Designing a minibinder against a Bacillota ANTAR domain-containing protein

The starting design was an 84-residue minibinder that laid two helices against its target, an ANTAR domain-containing protein from Bacillota. All structures and outcomes described here come from computation, and no affinity was measured.

Target: MLTPGAKGAAPDRRVLVALPGEKNRAQWERLLGEEGFREVAFAASGGEARRLLLAGAWDAVVVSAPLPDEFGHQLAMDAAEEGPGVLLAVKSDQWEEVNARVSPYGVLTLGRPFSRGMFSQAVGLLLASQAKAERYRAENEKLRQKLEELRVVSRAKCLLVEYLHLDEESAHKYMERQAMEERKTRRAVAEEILREYG

Starting design: MSEEQRRDVSFVVEMIRARLEIEAKEWVEKGMSPEEFREEMEKEFEEQAEHWIGMFIADSEEAKEEARRRGREAMEEVIKEFLS

In silico complex, binder last:
Amino acid sequence: MLTPGAKGAAPDRRVLVALPGEKNRAQWERLLGEEGFREVAFAASGGEARRLLLAGAWDAVVVSAPLPDEFGHQLAMDAAEEGPGVLLAVKSDQWEEVNARVSPYGVLTLGRPFSRGMFSQAVGLLLASQAKAERYRAENEKLRQKLEELRVVSRAKCLLVEYLHLDEESAHKYMERQAMEERKTRRAVAEEILREYG
Amino acid sequence: MSEEQRRDVSFVVEMIRARLEIEAKEWVEKGMSPEEFREEMEKEFEEQAEHWIGMFIADSEEAKEEARRRGREAMEEVIKEFLS
């Protein structure tokens, strides 16, 4: 549970910016720092961006199309599958066609020119969407762990039925009693049974 | 112009000025002649204006013209500061 004092304490966020050329990096770093990114890295090409994506974990990726070695929409789609929130900036006359292609992959597109306020709101939506996706991934992992526990317990019950000739209700109670007596979880008892009879 | 547009113009002008000041300092340290300095400043201004206006100034000819006008004023201020 977060404390009220941590309300403004965002995690250190990292952004990768795929932007042709190196001249304007300092100004872009300043802008993205004002948007809350503690670490900003740059790639001048799609190839460089792909190498940096493999080398680290990123909260966001911003792609300013076109890049010198590819337009950038494929990079954006690939990056979106890796976990970060992805923003793809294109010319406004390309926006509709590009957005239709990349939005199913979770890429947010902006047609330039866009206001500073629109950029800020897009970054906020990107990060909010990423936070929601991360929460669902965490819930799914918890569910997977619970299902694995149930599978292990169920397997142990089957062994107790087979080798100790218990019915399911008796096997269940046996495991509960053993967990209480040994101060173990049901999963731990089940794993012990699997080692013994499996 | 709306207040949001005025803020965007001011932001773009600040970005243009920041880069021009960096370049001006470097060129003076290298001993660039005053005539060459002005020519290079105007080239750099055009590159910076194209980048920042193209990114952040909405499709409003009024806002784009204002950004260029204020950007040129910033360029002239930088030239005056570093060549005077």
């Amino acid at each position: 549970m977060l404390t009220p004092g941590a309300k403004g304490a965002a995690p250190d966020r990292r952004v990768l910016v795929a932007l042709p050329g190196e001249k304007n990096r300092a100004q872009w770093e300043r802008l993205l720092g004002e948007e809350g990114f503690r670490e900003v890295a740059f790639a001048a090409s799609g190839g460089e961006a792909r190498r940096l994506l493999l080398a680290g974990a990123w909260d966001a990726v911003v792609v300013s199309a076109p890049l010198p070695d590819e337009f950038g929409h494929q990079l954006a789609m690939d990056a979106a599958e890796e976990g970060p929130g992805v923003l793809l900036a294109v010319k406004s006359d390309q926006w509709e066609e590009v957005n239709a292609r990349v939005s199913p992959y979770g890429v947010l597109t902006l047609g330039r020119p866009f206001s500073r306020g629109m950029f800020s709101q897009a970054v906020g939506l990107l990060l909010a969407s990423q936070a929601k996706a991360e929460r669902y991934r965490a819930e799914n992992e918890k569910l997977r762990q619970k299902l694995e526990e149930l599978r292990v317990v169920s397997r142990a019950k089957c062994l107790l039925v087979e080798y100790l000739h218990l019915d399911e209700e008796s096997a269940h109670k046996y495991m509960e009693r053993q967990a209480m007596e040994e101060r173990k979880t049901r999963r731990a008892v089940a794993e012990e049974i699997l080692r013994e009879y499996g | 112009m709306s207040e949001e547009q005025r803020r965007d113009v001011s932001f773009v002008v600040e970005m243009i000025r920041a880069r021009l000041e960096i370049e001006a300092k470097e060129w003076v340290e290298k001993g660039m002649s005053p005539e060459e300095f002005r020519e290079e400043m105007e080239k750099e201004f055009e590159e910076q204006a194209e980048h920042w206006i193209g990114m952040f100034i909405a499709d409003s000819e009024e806002a784009k013209e204002e950004a260029r006008r204020r950007g040129r004023e910033a360029m002239e201020e930088v030239i005056k500061e570093f060549l005077s």

From the binder's first helix, F11 rested on target L31 and R116, while E14 formed a salt bridge with target R30. From the second, W52, M55 and F56 gathered around target W28, and E44 and E47 paired with target K23. This design served as the first lead.

Variant 1. I57K altered a binder loop residue that only grazed target P113. The mutation was predicted to destabilize the complex greatly and was discarded. Lysine also just grazed P113, while binder F56 lost contact with target W28. The loop may need a nonpolar residue here, although the contacts explain little.

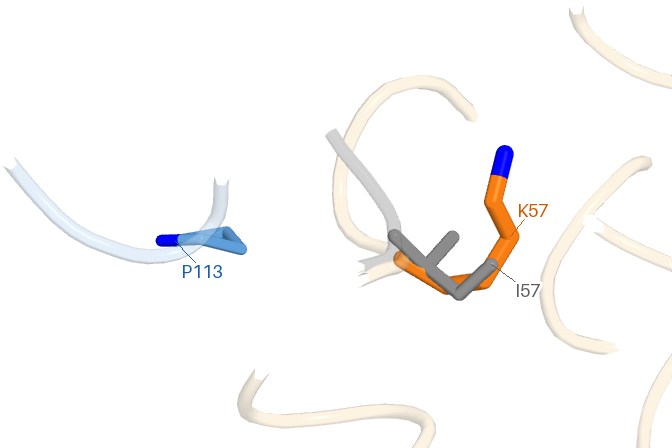
I57K near target P113, with the old side chain in gray, the new one in orange and the target's residues in blue. Throughout, dashed lines are the polar contacts of just the one model drawn; the discussion ignores those that don't recur across predictions.

Variant 2. W52I replaced a second-helix tryptophan that lay against target N24, Q27 and W28. A large destabilization was predicted, and the lead was retained. The variant could not be docked with confidence. Isoleucine probably could not cover the surface spanned by the broad indole ring.

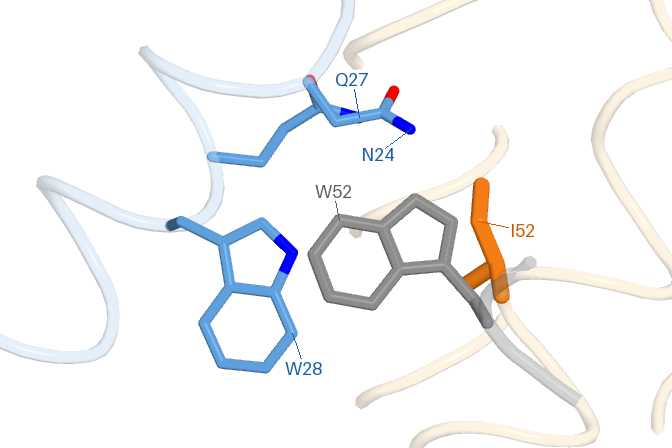
W52I, laid onto the earlier design's pose, with target N24, Q27 and W28.

Variant 3. F56S changed the second-helix residue that nestled among target W28, L31, F114, R116 and F119. It was predicted to destabilize the complex severely and was dropped. No reliable pose emerged. A small polar side chain would presumably leave this largely hydrophobic pocket unfilled.

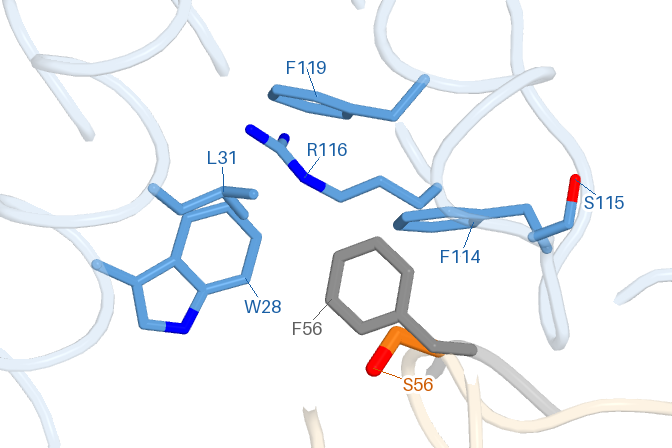
F56S with target W28, L31, F114, S115, R116 and F119.

Variant 4. I53F affected a second-helix residue in marginal contact with target P113. The mutation was predicted to stabilize the complex, and this variant became the current lead. Phenylalanine made the same marginal contact, so the interface offered no explanation. Better packing within the binder is one possibility.

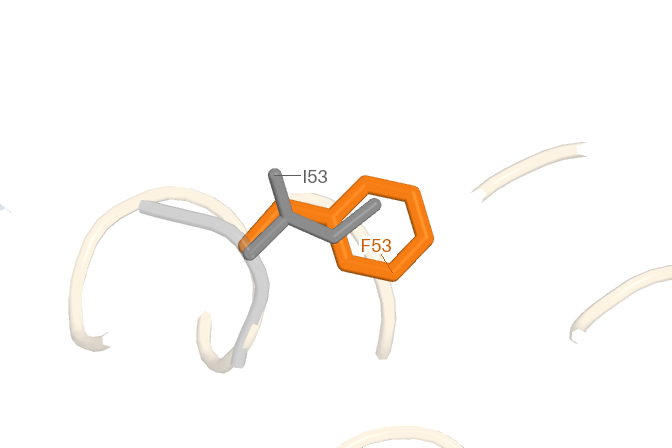
I53F, with no target residue close enough to be drawn.

Variant 5. H51Y exchanged a second-helix histidine that leaned on target N24 and hydrogen-bonded to target W28. Predicted stability was essentially unchanged, so histidine stayed. Tyrosine kept both interactions, while binder F56 traded contact with target W28 for S115. Either polar aromatic ring seemed able to fill this role.

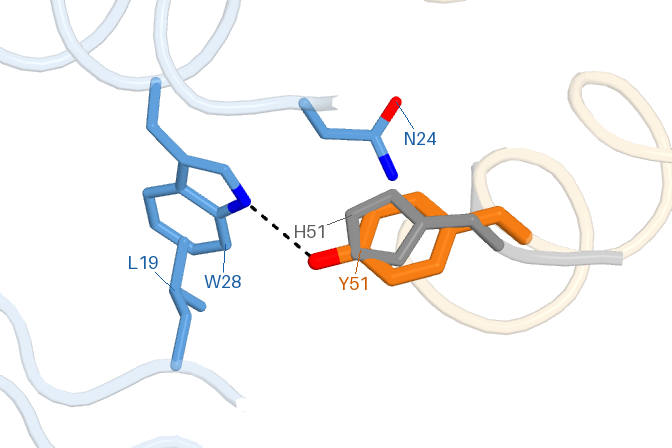
H51Y with target L19, N24 and W28.

Variant 6. A18L enlarged a first-helix residue that had no consistent contact with the target. Stabilization of the complex was predicted, and the current lead now carried I53F + A18L. Leucine reached target Q27, probably adding buried surface at the edge of the site. Binder W52 meanwhile lost its packing against target N24, and binder F56 exchanged target W28 for S115.

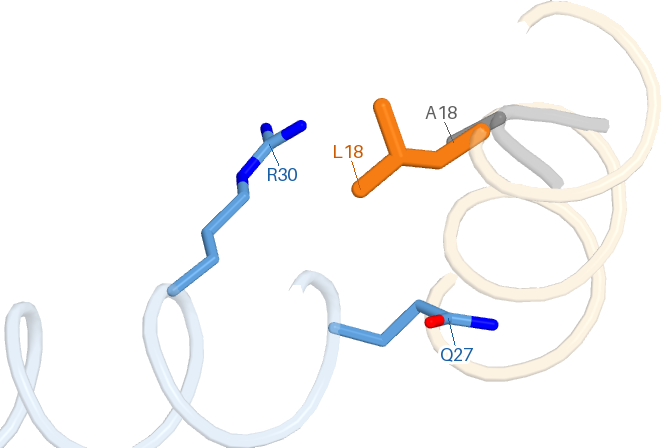
A18L with target Q27 and R30.

Variant 7. I57K was applied to this newer lead, where the loop isoleucine still only brushed target P113. The complex was predicted to be greatly destabilized, and the mutation was rejected. This time lysine lay against target P113 and F114, with a backbone hydrogen bond to F114. However, binder H51 lost its hydrogen bond to target W28, and binder E14 came near the like-charged target E34. Lysine fared poorly in both backgrounds, suggesting that it disturbed the loop's fit whether or not it gained contacts.

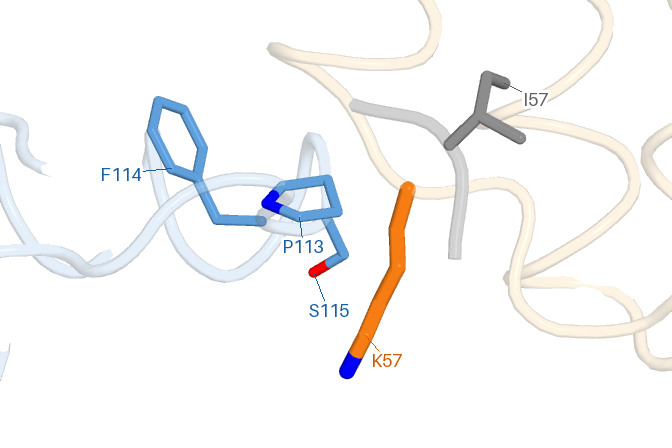
I57K with target P113, F114 and S115.

Variant 8. R19G removed a first-helix side chain that rested on target K23 and Q27 and hydrogen-bonded to the K23 backbone. It was predicted to stabilize the complex and joined I53F + A18L in the current lead. Glycine scarcely reached Q27, but binder W52 regained its packing against target N24. Removing arginine may have relieved crowding, along with repulsion from the positive K23.

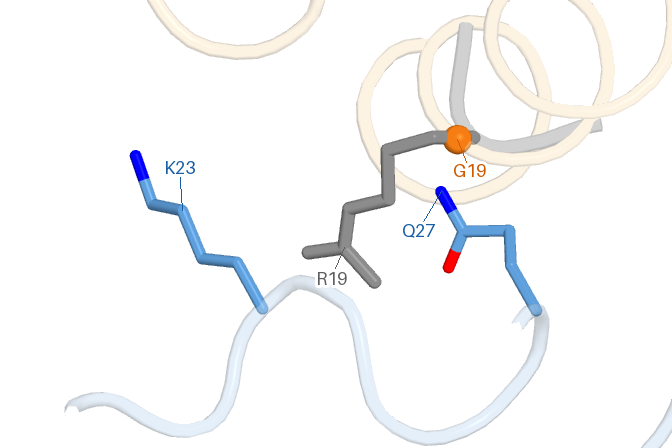
R19G with target K23 and Q27.

Variant 9. F11A truncated the first-helix ring that covered target L31 and R116. The prediction was a large destabilization, so phenylalanine remained. Alanine lost L31 and hardly reached R116. Binder M15 and W52 picked up contact with L31, but binder H51 and W52 lost hydrogen bonds to target W28 and N24, respectively. The neighbors apparently shifted toward the gap without making up for the ring.

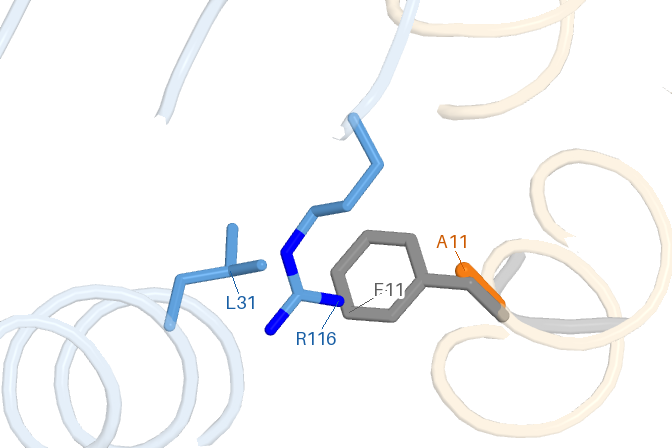
F11A with target L31 and R116.

Variant 10. A58S added a hydroxyl to a binder loop residue that skimmed target P113. It was predicted to leave stability about the same and was not adopted. Serine skimmed P113 too, suggesting that this peripheral position accepted either small residue.

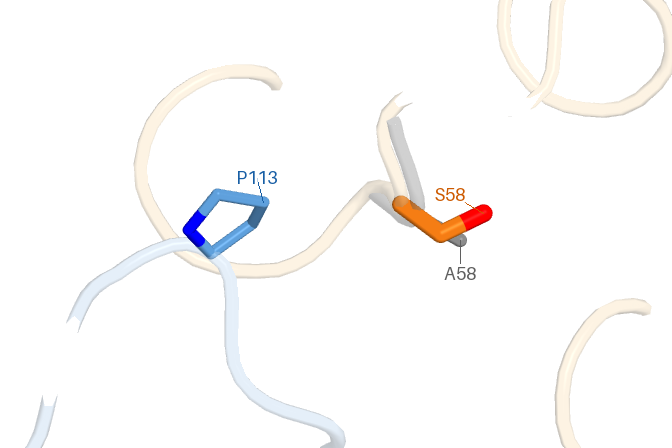
A58S near target P113.

Variant 11. G19V placed a branched side chain where the first-helix glycine had scarcely met target Q27. This was predicted to destabilize the complex sharply, and glycine was kept. Valine pressed against Q27, but binder Q48 lost its hydrogen bond to that residue and binder E14 lost its packing against target R30. Since glycine outperformed both arginine and valine, the position probably had little room for a side chain.

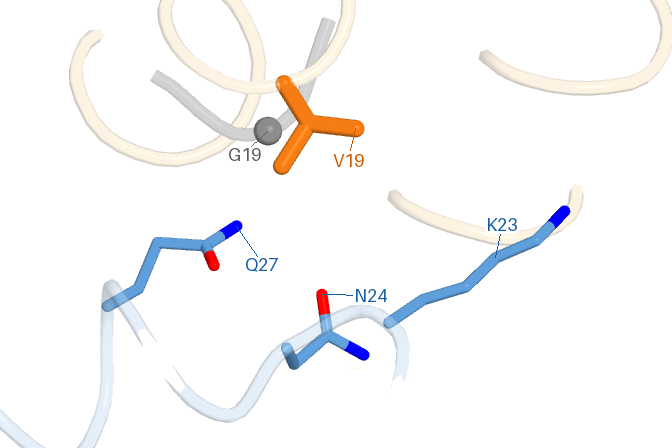
G19V with target K23, N24 and Q27.

Variant 12. F56V shortened the second-helix residue then seated among target L31, F114, S115, R116 and F119. A severe loss of stability was predicted, and the current lead stood. Valine made only glancing contacts with target P113 through R116 and missed L31 and F119. Binder H51 and W52 also lost hydrogen bonds. Taken with the serine result, this suggested that the pocket required size and reach as well as nonpolar character.

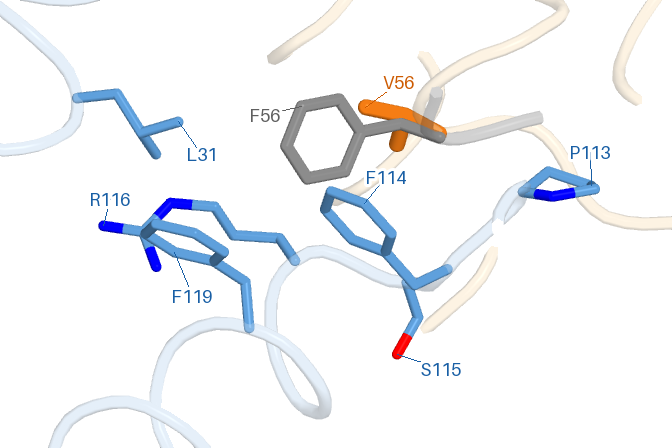
F56V with target L31, P113, F114, S115, R116 and F119.

Variant 13. E44D trimmed a second-helix glutamate that lay along target K23 and formed a salt bridge with it. Little change in stability was predicted, and glutamate was retained. Aspartate gave up the packing but preserved the salt bridge, implying that charge mattered more here than length.

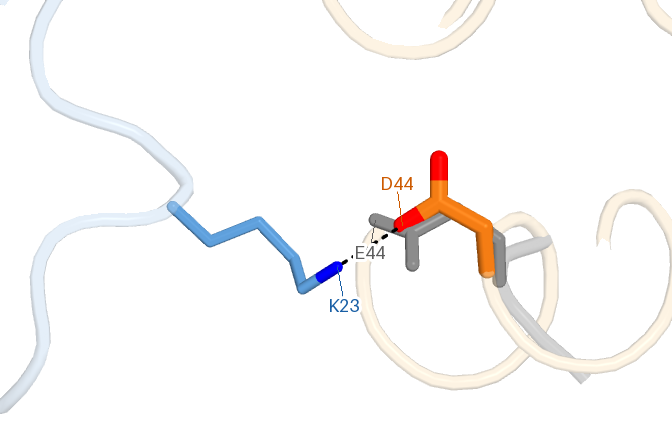
E44D with target K23.

Variant 14. M15V replaced a first-helix methionine that spanned target Q27 and R30 and made a backbone hydrogen bond to Q27. It was predicted to destabilize the complex and was set aside. Valine kept both interactions with Q27 but fell short of R30. Methionine's length and flexibility probably allowed it to cover both residues.

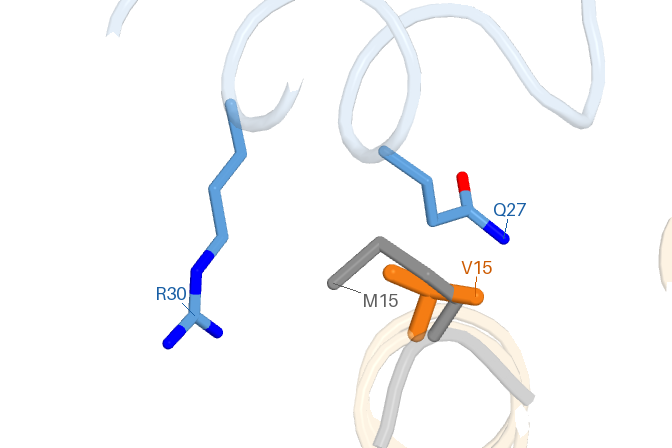
M15V with target Q27 and R30.

Variant 15. F11V substituted a branched aliphatic residue for the first-helix ring on target L31 and R116. Destabilization was predicted, though less than with alanine, and the current lead was unchanged. Valine held R116 but lost L31, which binder M15 and W52 contacted instead. The order of phenylalanine, valine and alanine suggested that the site rewarded hydrophobic bulk.

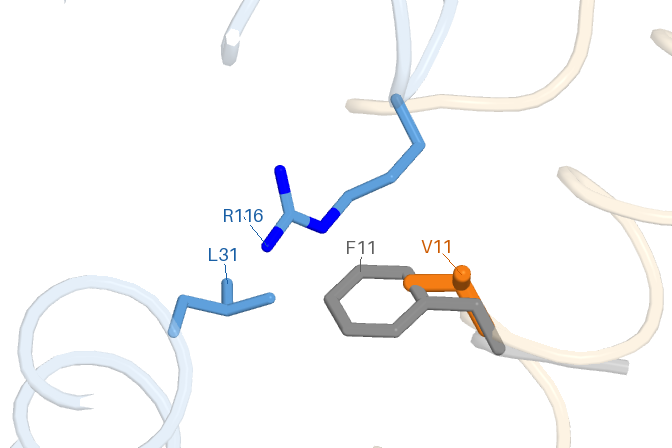
F11V with target L31 and R116.

The best design overall carried A18L + R19G + I53F. It was predicted to form a far more stable complex than the starting design, and its interface was modelled with confidence.

Final design: MSEEQRRDVSFVVEMIRLGLEIEAKEWVEKGMSPEEFREEMEKEFEEQAEHWFGMFIADSEEAKEEARRRGREAMEEVIKEFLS

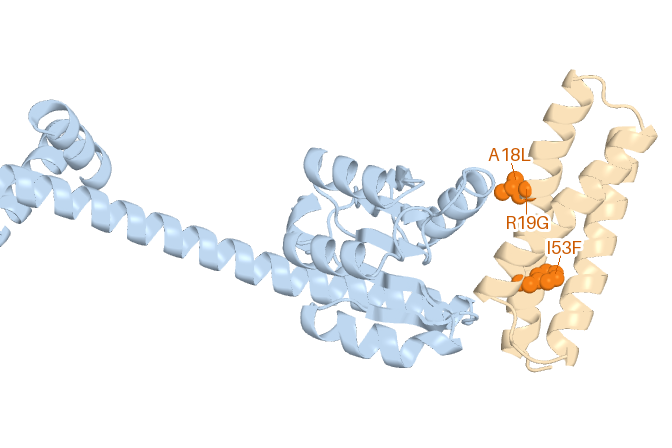
The final complex, with the target in pale blue, the binder in pale orange and the side chains that differ from the start as orange spheres.

The predictions favored a binder built around three large aromatic residues: F11 over target L31 and R116, W52 across target N24, Q27 and W28, and F56 in the pocket lined by target L31, F114 and F119. Around target Q27, they favored a long, flexible residue at binder position 15, leucine at 18 and glycine at 19. Phenylalanine was preferred to isoleucine at binder position 53, for reasons the contacts did not reveal. Either acid served at binder position 44 opposite target K23, histidine or tyrosine at 51, and alanine or serine at 58. The changes to avoid, by these predictions, were smaller side chains at binder positions 11, 15, 52 and 56, arginine or valine at 19, and lysine at 57.